Nanobody design against an IS30-like transposase domain from Clostridium

The target is the helix-turn-helix domain of an IS30-like transposase from Clostridium, and the binder is a nanobody of 119 residues. Helix-turn-helix domains commonly bind DNA. Residues are numbered sequentially along each chain shown, not by an antibody scheme. Structures and outcomes here were all computed, none measured: a structure prediction model scored each interface, and every effect on binding was read from that score.

Target sequence: MYHSNINTESRKNKHLNYEERITIQLRLKDGLTPYKIAKELGRPINTILNEIRRGTTTQIKQGNNVEVYLADTGEDVYKKASFKFLSYF

Starting nanobody: QVQLVESGGGLVQPGGSLRLSCAASGFEILFYNMYWVRQAPGKGPEWLSHMSGFGNVIKYTDSVKGRFTISRDNAKNTLYLQMNSLKPDDTAVYYCVADNDSDDGIDYWGQGTQVTVSS

Folding the sequences together gives this model.
């Protein structure tokens, strides 16, 4: 509940915003597939799949590997990739 | 060229155990609901268990609850079914199924592996 409003990180109108990333996180916790999530958000399936790959880490819980998608991870990885791209131009 | 290949079936005595594997290719199981389904001779298909892509939703039918355990290894793109305390009524062909809940009804089915529980 302490996530700041990161709408100021919106550098292009067509990129996923933080609210959309939070929706992905919540729906994955409910067991929805990326296809259902893409339909709900009105986004192309590959946009959702690439975001999930970007924001998913493997955690160890009670000796088992568990994949976890976090909106904060997805946004942080996206911002780092976008900053690196701008630095080359 | 989606493919699901089950293995690990065989003949086992009552009370025994088997572990089935389902190796997937052509898609990432992380993004799919995965199911185990069995069909005994002369009977309709029975949907035994399913597991969401992130593994946080797991369900079992009553007939296998407590005896069978579904699991996945997304890095190996493989689904598993650990079957313990096997009974003759568990004799069937076991299928691995993947579904992304699309409106197109796209389900991928394996060819099945035979499990026979008999003295």
């Amino acid at each position: 509940m302490y996530h700041s409003n990161i709408n100021t990180e919106s550098r292009k109108n067509k990129h996923l915003n933080y609210e959309e990333r939070i929706t992905i996180q919540l729906r994955l916790k409910d067991g929805l597939t990326p296809y259902k999530i893409a339909k709900e958000l009105g986004r192309p399936i590959n946009t959702i799949l690439n975001e999930i790959r970007r924001g998913t880490t493997t955690q160890i819980k009670q000796g088992n590997n568990v994949e976890v998608y976090l909106a904060d991870t997805g946004e942080d990885v996206y911002k780092k990739a976008s900053f690196k791209f701008l630095s080359y131009f | 060229q989606v493919q699901l290949v089950e293995s690990g079936g065989g003949l086992v005595q009552p009370g025994g155990s088997l572990r089935l594997s389902c190796a997937a290719s052509g898609f990432e199981i992380l993004f799919y609901n995965m199911y185990w389904v069995r069909q005994a001779p002369g009977k309709g298909p029975e949907w035994l268990s399913h597991m969401s892509g992130f593994g946080n939703v797991i369900k079992y039918t009553d007939s296998v609850k407590g005896r069978f355990t579904i699991s996945r290894d997304n890095a190996k793109n493989t689904l598993y079914l650990q079957m313990n305390s096997l009974k003759p009524d568990d004799t069937a062909v076991y299928y691995c199924v993947a579904d992304n809940d699309s409106d197109d009804g796209i389900d991928y089915w394996g060819q099945g592996t035979q499990v026979t529980v008999s003295s």

In the starting model, all three binder loops touched the target. In CDR1, Glu28 formed a salt bridge with target Arg53, Leu30 lay against target Glu67, and Phe31 packed against target Pro34, Leu49, Ile52 and Arg53. In CDR2, Ser52 sat on target Gly31, Phe54 covered a patch from target Leu28 to Tyr69, and Asn56 hydrogen-bonded to the backbone of target Leu28 and Lys29. Framework Asn74 hydrogen-bonded to target Glu67. In CDR3, the backbone of Asn100 hydrogen-bonded to target Thr33, Asp101 and Ser102 met target Lys36 and Tyr35, and Asp103 paired with target Lys39. This was the first lead.

1. The first candidate carried the mutations F31L, F54L and N100L. Its modelled interface deteriorated severely against the starting design, which stayed the current lead. Phe31 had packed among target Pro34, Leu49, Ile52 and Arg53, and Phe54 had covered target Leu28, Ile52, Thr56, Glu67, Val68 and Tyr69. None of the three leucines was placed with confidence. Losing two aromatic rings at once may have cost too much contact surface, though the mutations were not tested apart.

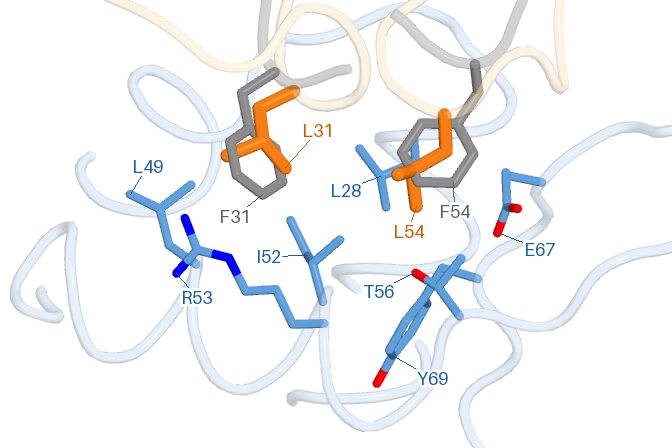
Close-up of F31L and F54L, with the old side chains in gray, the new ones in orange and target residues including Leu28, Ile52, Arg53 and Glu67 in blue. These views use one predicted model apiece and draw its polar contacts as dashes; the text follows the consensus of the predictions, so the two can differ.

2. Next came G55F with V57N, both in CDR2. The modelled interaction got stronger, and this candidate became the current lead. Gly55 had made no steady contact; Phe55 packed against target Leu28, Lys29, Val68 and Tyr69, and its backbone hydrogen-bonded to that of target Glu67. Val57 had only grazed the target, whereas the side chain of Asn57 hydrogen-bonded to the backbone of target Leu28 and Lys29. Neighbors shifted too: Phe54 gave up target Val68 and Tyr69, and Asn56 exchanged target Lys29 for Val66. A likely reason is that the pair added both aromatic surface and a polar group able to hydrogen-bond.

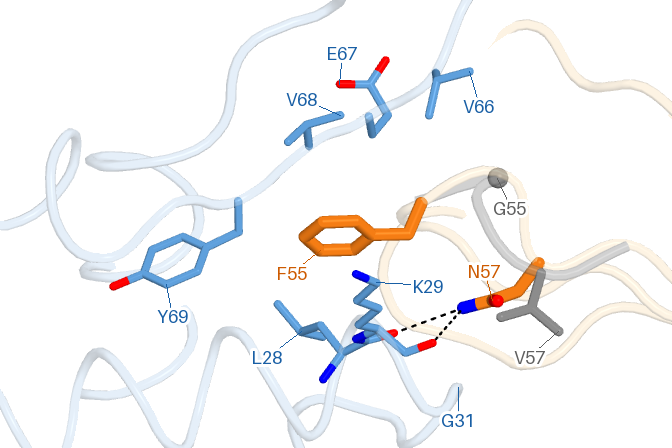
Close-up of G55F and V57N, the old binder laid onto the new pose, with target Leu28, Lys29, Glu67, Val68 and Tyr69 among the residues drawn.

3. Mutations F54W, F55M and N56T were made together on the new lead. Predicted affinity was far lower, and the lead was kept. Phe54 had packed against target Leu28, Ile52, Thr56 and Glu67, Phe55 against the neighboring patch, and Asn56 against target Val66. The model gave no reliable position for any replacement. Tryptophan is larger than phenylalanine and may not have fitted the same space, but the other two changes could equally be responsible.

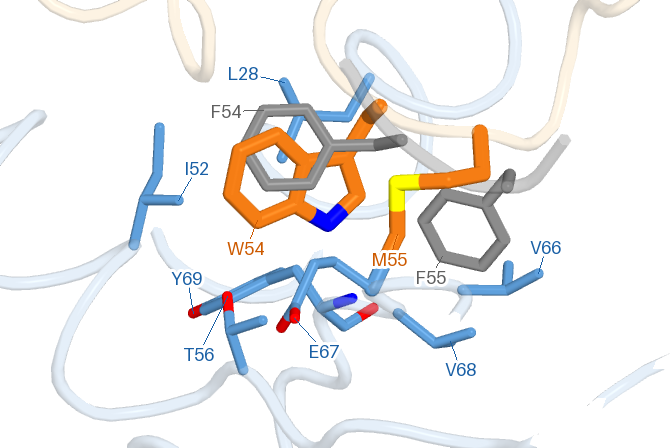
Close-up of F54W and F55M, with target Leu28, Ile52, Glu67, Val68 and Tyr69 among the residues drawn.

4. N33K, F55Y and N57I made up the next candidate. The modelled interface deteriorated greatly, so the lead did not change. Asn33 had made only marginal contact with target Gly31 and Thr33, while Phe55 and Asn57 had supplied the packing and hydrogen bonds described above. All three new residues lacked a dependable placement. Isoleucine cannot make a side-chain hydrogen bond, which may be part of the loss; the shares of Lys33 and Tyr55 remain unknown.

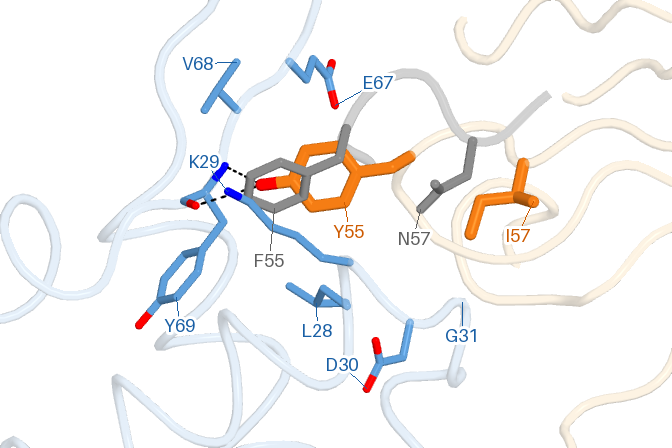
Close-up of F55Y and N57I, with target Leu28, Lys29, Gly31, Glu67 and Tyr69 among the residues drawn.

5. This candidate combined E28Q, F31M and N56L. The modelled interaction became much weaker, and the lead stood. Glu28 had held its salt bridge with target Arg53, Phe31 had packed against target Pro34, Leu49 and Arg53, and Asn56 had touched target Val66. None of these contacts could be traced confidently afterward. Glutamine has no charge with which to pair with arginine, a plausible contributor alongside the lost ring at position 31.

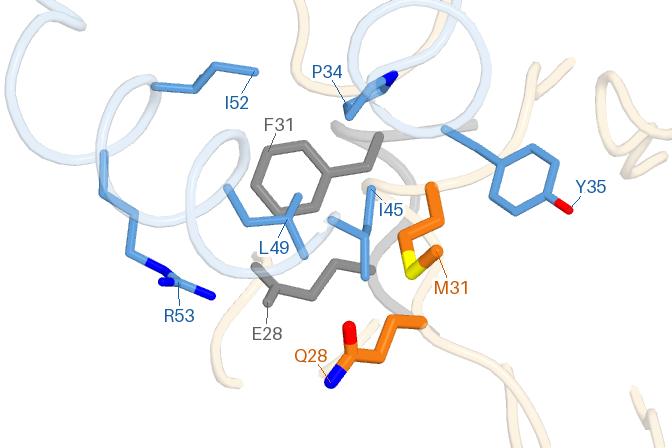
Close-up of E28Q and F31M, with target Pro34, Leu49, Ile52 and Arg53 among the residues drawn.

6. F55D, N57E and D103W were introduced next. Predicted affinity dropped steeply, leaving the lead in place. Phe55 had packed on a largely hydrophobic patch beside target Glu67, Asn57 had hydrogen-bonded to the target backbone, and Asp103 had formed salt bridges with target Lys36 and Lys39. The new side chains had no trustworthy pose. Acids near target Glu67 would be expected to repel it, while tryptophan cannot replace the charge of Asp103.

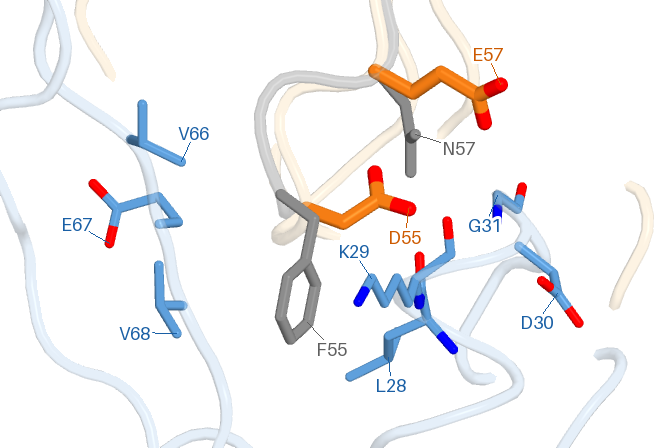
Close-up of F55D and N57E, the variant laid onto the earlier design's pose, with target Leu28, Lys29, Gly31 and Glu67 among the residues drawn.

7. The seventh candidate paired S52T in CDR2 with S102G in CDR3. Its modelled interface was far poorer, and the lead remained. Ser52 had packed on target Gly31, and Ser102 had made no steady contact. Neither replacement was positioned confidently. Both changes are small, and the contacts do not explain so large a fall.

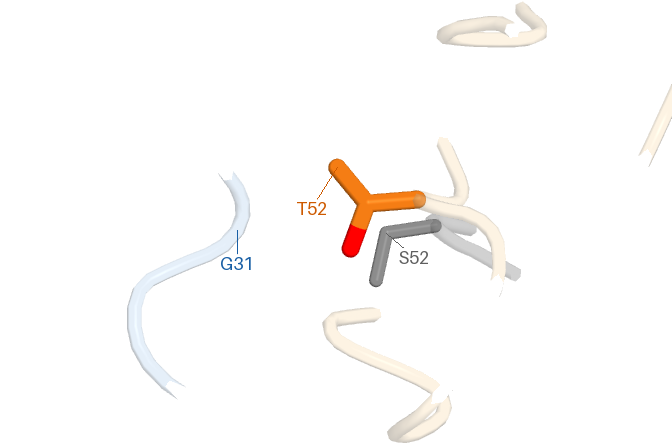
Close-up of S52T beside target Gly31.

8. F31I and F55L were tried as a pair. The modelled interaction weakened drastically; the lead was retained. Both phenylalanines had packed broadly, Phe31 on target Pro34, Leu49 and Arg53, and Phe55 on target Leu28, Lys29, Val68 and Tyr69. Neither aliphatic substitute received a clear placement. Both are hydrophobic but lack a ring, which suggests that greasiness alone may not suffice here.

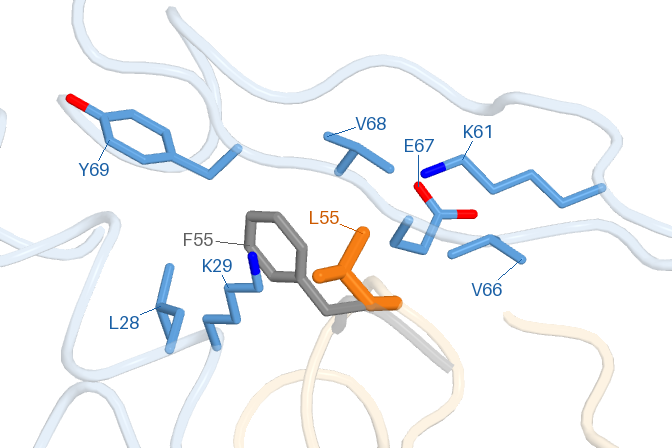
Close-up of F55L, the variant laid onto the earlier design's pose, with target Leu28, Lys29, Val68 and Tyr69 among the residues drawn.

9. Here F31Y, G53F and N100G were combined. Predicted affinity came out far lower, and the lead was unchanged. Phe31 had its usual packing, Gly53 had only brushed target Glu67, and Asn100 had packed on target Tyr35 while its backbone hydrogen-bonded to target Thr33. No new residue could be located with assurance. Phe53 is much bulkier than glycine and may have crowded the loop, but this set does not isolate it.

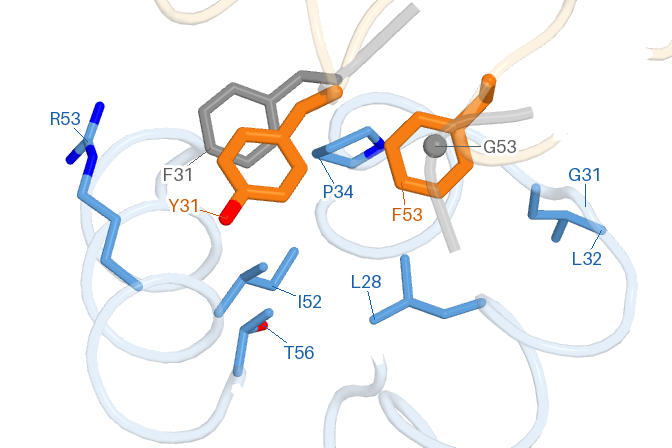
Close-up of F31Y and G53F, with target Gly31, Pro34, Ile52, Arg53 and Thr56 among the residues drawn.

10. S52Q, F54M and D101E followed. The modelled interface deteriorated by a large margin, and the lead held. Ser52 had lain against target Gly31, Phe54 against target Leu28, Ile52, Thr56 and Glu67, and Asp101 against target Lys36. All three replacements were left without a confident position. Methionine loses the aromatic ring, and glutamine is larger than serine; either could matter.

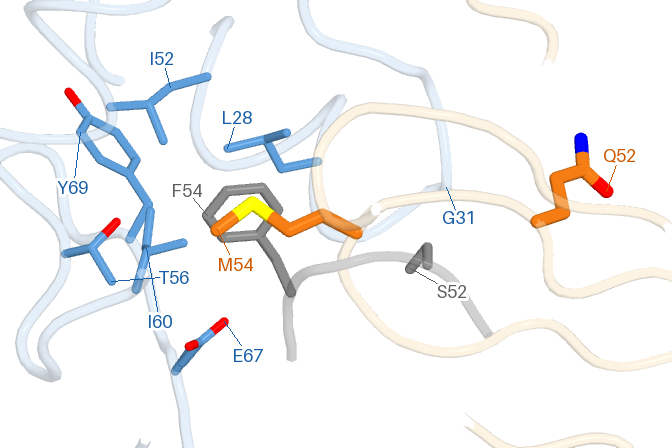
Close-up of S52Q and F54M, with target Leu28, Gly31, Ile52, Thr56 and Glu67 among the residues drawn.

11. L30K, F55E and N57T formed the next candidate. The modelled interaction was again much weaker, so the lead was kept. Leu30 had packed against target Glu67, with Phe55 and Asn57 nearby in their established roles. Their replacements were not resolved reliably. Glu55 would put a negative charge near target Glu67, a probable penalty that Lys30 evidently did not offset.

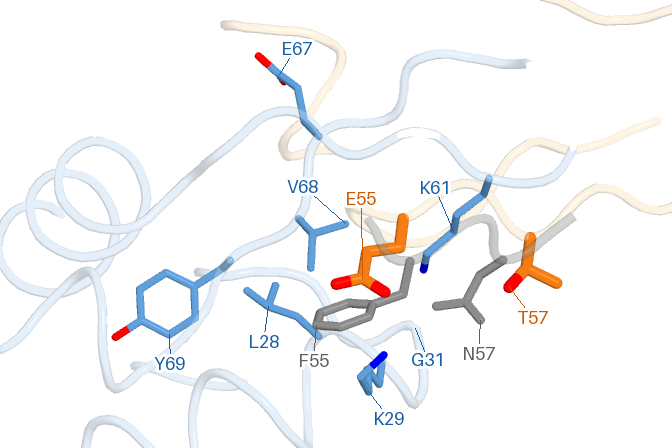
Close-up of F55E and N57T, with target Leu28, Lys29, Gly31, Glu67 and Val68 among the residues drawn.

12. F31L returned, this time with D99S. Predicted affinity was far lower and the lead stayed put. Phe31 had packed on target Pro34, Leu49 and Arg53, whereas Asp99 had merely skimmed target Thr33. Neither new side chain was confidently placed. The lost ring at position 31 is the more obvious suspect, since Asp99 had little contact to lose.

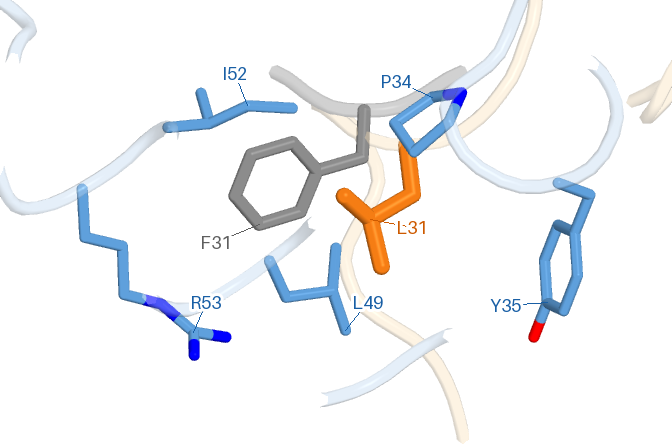
Close-up of F31L, with target Pro34, Leu49, Ile52 and Arg53 among the residues drawn.

13. L30Y, N33E and N100S were made together. The modelled interface worsened sharply, and the lead survived. Leu30 had packed on target Glu67, Asn33 had scarcely met target Gly31 and Thr33, and Asn100 had touched target Tyr35 and offered its backbone to target Thr33. The model was unsure of all three substitutes. Serine still has a backbone for that hydrogen bond, so the contacts give no clear reason for the fall.

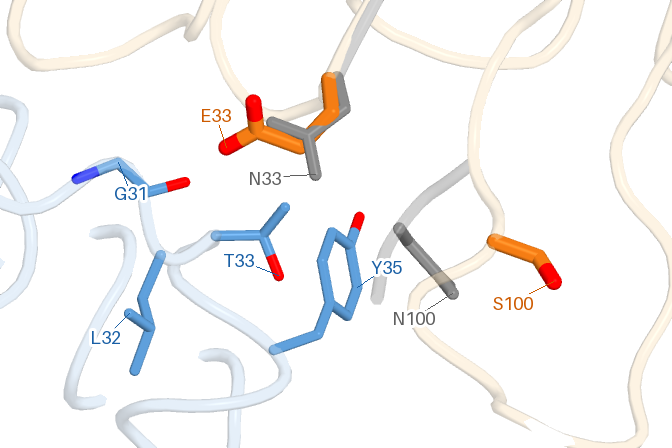
Close-up of N33E and N100S, the variant laid onto the earlier design's pose, with target Gly31, Leu32, Thr33 and Tyr35 drawn.

14. This candidate bore L30V, F55G and D103N. The modelled interaction was much weaker, and the lead was not replaced. Here the contacts could be read: Val30 still packed on target Glu67, but Gly55 made no steady contact, and Asn103 lost the salt bridges with target Lys36 and Lys39. Asn57 also lost its hydrogen bond to target Leu28. Missing aromatic surface and missing charge together offer a reasonable explanation.

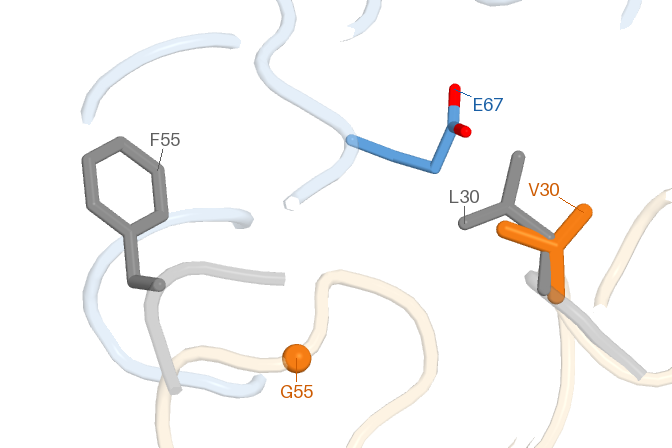
Close-up of L30V and F55G, the old binder laid onto the new pose, with target Glu67 drawn.

15. F55G and N57V, which restored the starting residues at both positions, were joined by D99G. Predicted affinity was plainly lower, and the lead remained. Gly55 lost the packing and backbone hydrogen bond of Phe55, and Val57 only grazed target Asp30 and Gly31. Phe54 regained target Val68 and Tyr69, and Asn56 swapped target Val66 for Lys29. Position 99 barely met target Thr33 before or after. The regained packing apparently did not make up for what Phe55 and Asn57 had supplied.

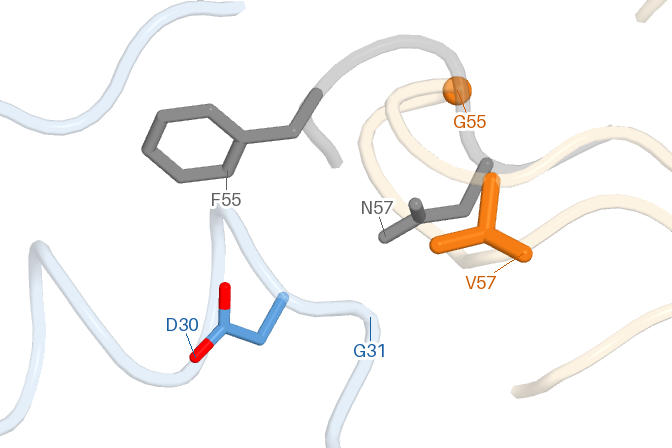
Close-up of F55G and N57V, the old binder laid onto the new pose, with target Asp30 and Gly31 drawn.

16. Y32D, N57S and D99E came next. The modelled interface declined heavily, and the lead was preserved. Tyr32 had packed on target Tyr35, Asn57 had hydrogen-bonded to the backbone of target Leu28 and Lys29, and Asp99 had hardly touched target Thr33. No replacement had a secure placement. Aspartate lacks the ring that faced target Tyr35, and serine is shorter than asparagine; both may have contributed.

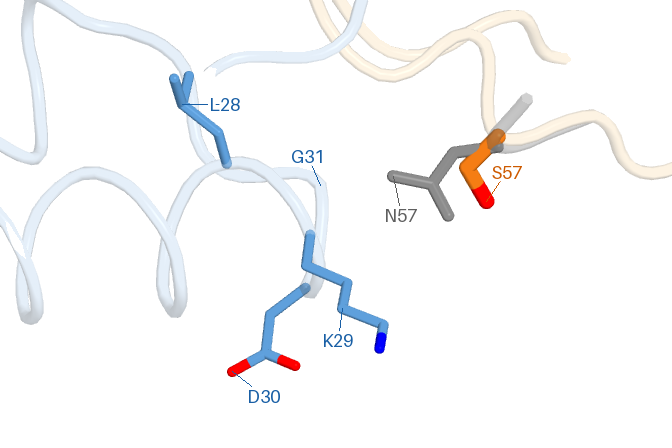
Close-up of N57S, the variant laid onto the earlier design's pose, with target Leu28, Lys29, Asp30 and Gly31 drawn.

17. N33R, S52T and D103P were combined on the lead. The modelled interaction got stronger, and all three mutations were carried forward in a new lead. The side chain of Arg33 hydrogen-bonded to the backbone of target Gly31, where Asn33 had made only faint contact. Thr52 kept the packing on target Gly31, and Asp101 gained a hydrogen bond to target Thr33. In exchange, Pro103 gave up the salt bridges with target Lys36 and Lys39, and Tyr32 lost target Tyr35. The longer reach of arginine may have helped, though its share was not isolated.

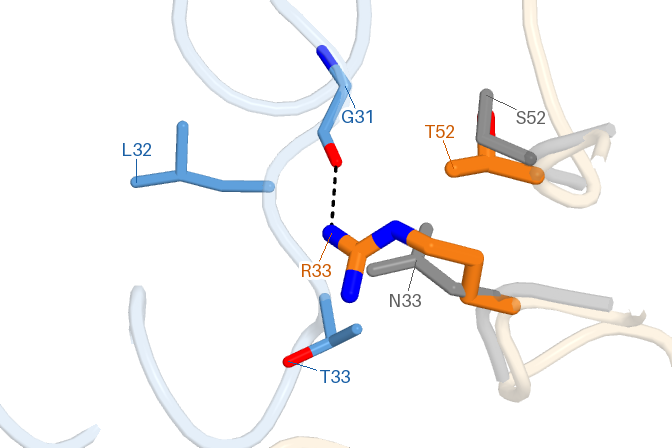
Close-up of N33R and S52T, with target Gly31, Leu32 and Thr33 drawn.

18. D99R, S102Y and G105D were added to that lead. Predicted affinity was higher, and the candidate became the current lead. Ser102 had made no steady contact, but Tyr102 packed on target Tyr35 and Lys39. Arg99 still only grazed target Thr33, and Asp105, like Gly105, made no steady contact. Tyr32 regained target Tyr35 and Asn57 packed on target Gly31, while Phe31 lost target Ile52 and Asp101 lost both its hydrogen bond to target Thr33 and its packing on target Lys36. The new aromatic surface of Tyr102 is the clearest likely source of the gain, although the three mutations were not separated.

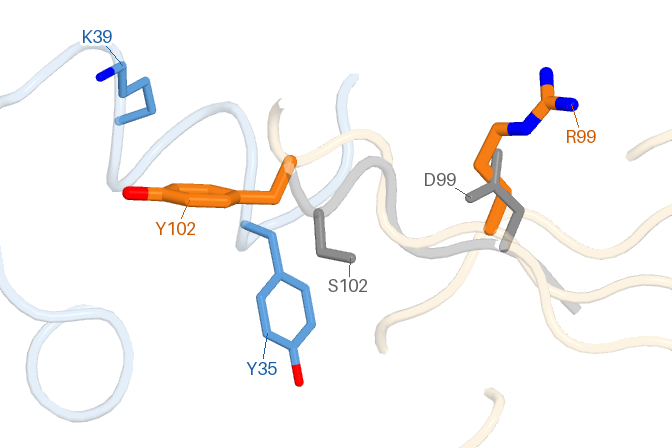
Close-up of D99R and S102Y, with target Tyr35 and Lys39 drawn.

This last lead was the best design overall, with a confidently modelled interface and a predicted affinity far higher than that of the starting nanobody.

Final nanobody: QVQLVESGGGLVQPGGSLRLSCAASGFEILFYRMYWVRQAPGKGPEWLSHMTGFFNNIKYTDSVKGRFTISRDNAKNTLYLQMNSLKPDDTAVYYCVARNDYPDDIDYWGQGTQVTVSS

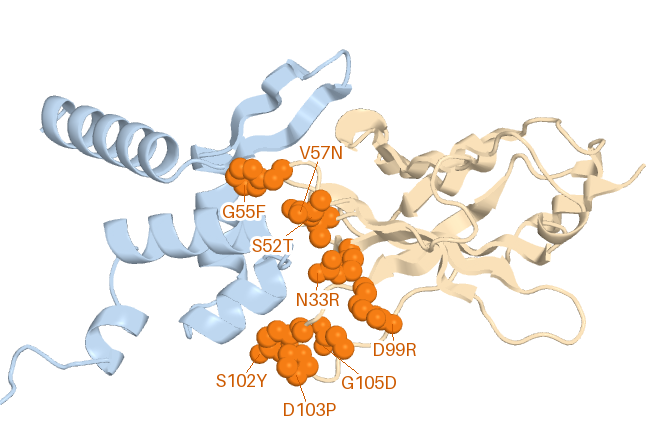
The whole final complex, with the target in pale blue, the binder in pale orange and the side chains that differ from the start shown as orange spheres.

What this target wants, as far as the predictions go, is an aromatic core framed by a few well-placed polar groups. They favor phenylalanine at binder positions 31, 54 and 55. Position 31 packs on target Pro34, Leu49 and Arg53, and the other two share the patch around target Leu28, Glu67, Val68 and Tyr69. Every substitute tried at these positions came in a set that scored lower, including other hydrophobic residues, but always with companion mutations. Acids at position 55, close to target Glu67, look especially unpromising.

Asparagine is favored at position 57, where its side chain hydrogen-bonds to the backbone of target Leu28 and Lys29; valine, isoleucine, threonine, serine and glutamate all appeared in weaker sets. Glu28, facing target Arg53, and Tyr32, facing target Tyr35, also seem worth keeping, though each was changed only once and in company. Leu30 is a cautious keep, since valine held the same contact within a weaker set.

Near target Gly31, arginine at position 33 and a small residue at 52 suit the best model. Thr52 appeared in both a weaker and a stronger set, so it is tolerated rather than proven helpful. In CDR3, Asn100 contributes through its backbone and by packing on target Tyr35, and tyrosine at 102 adds contact with target Tyr35 and Lys39. The salt bridges of Asp103 were dispensable when proline arrived with Arg33 and Thr52, but that does not show proline to be better by itself. Positions 99 and 105 touch the target too little to support a firm rule.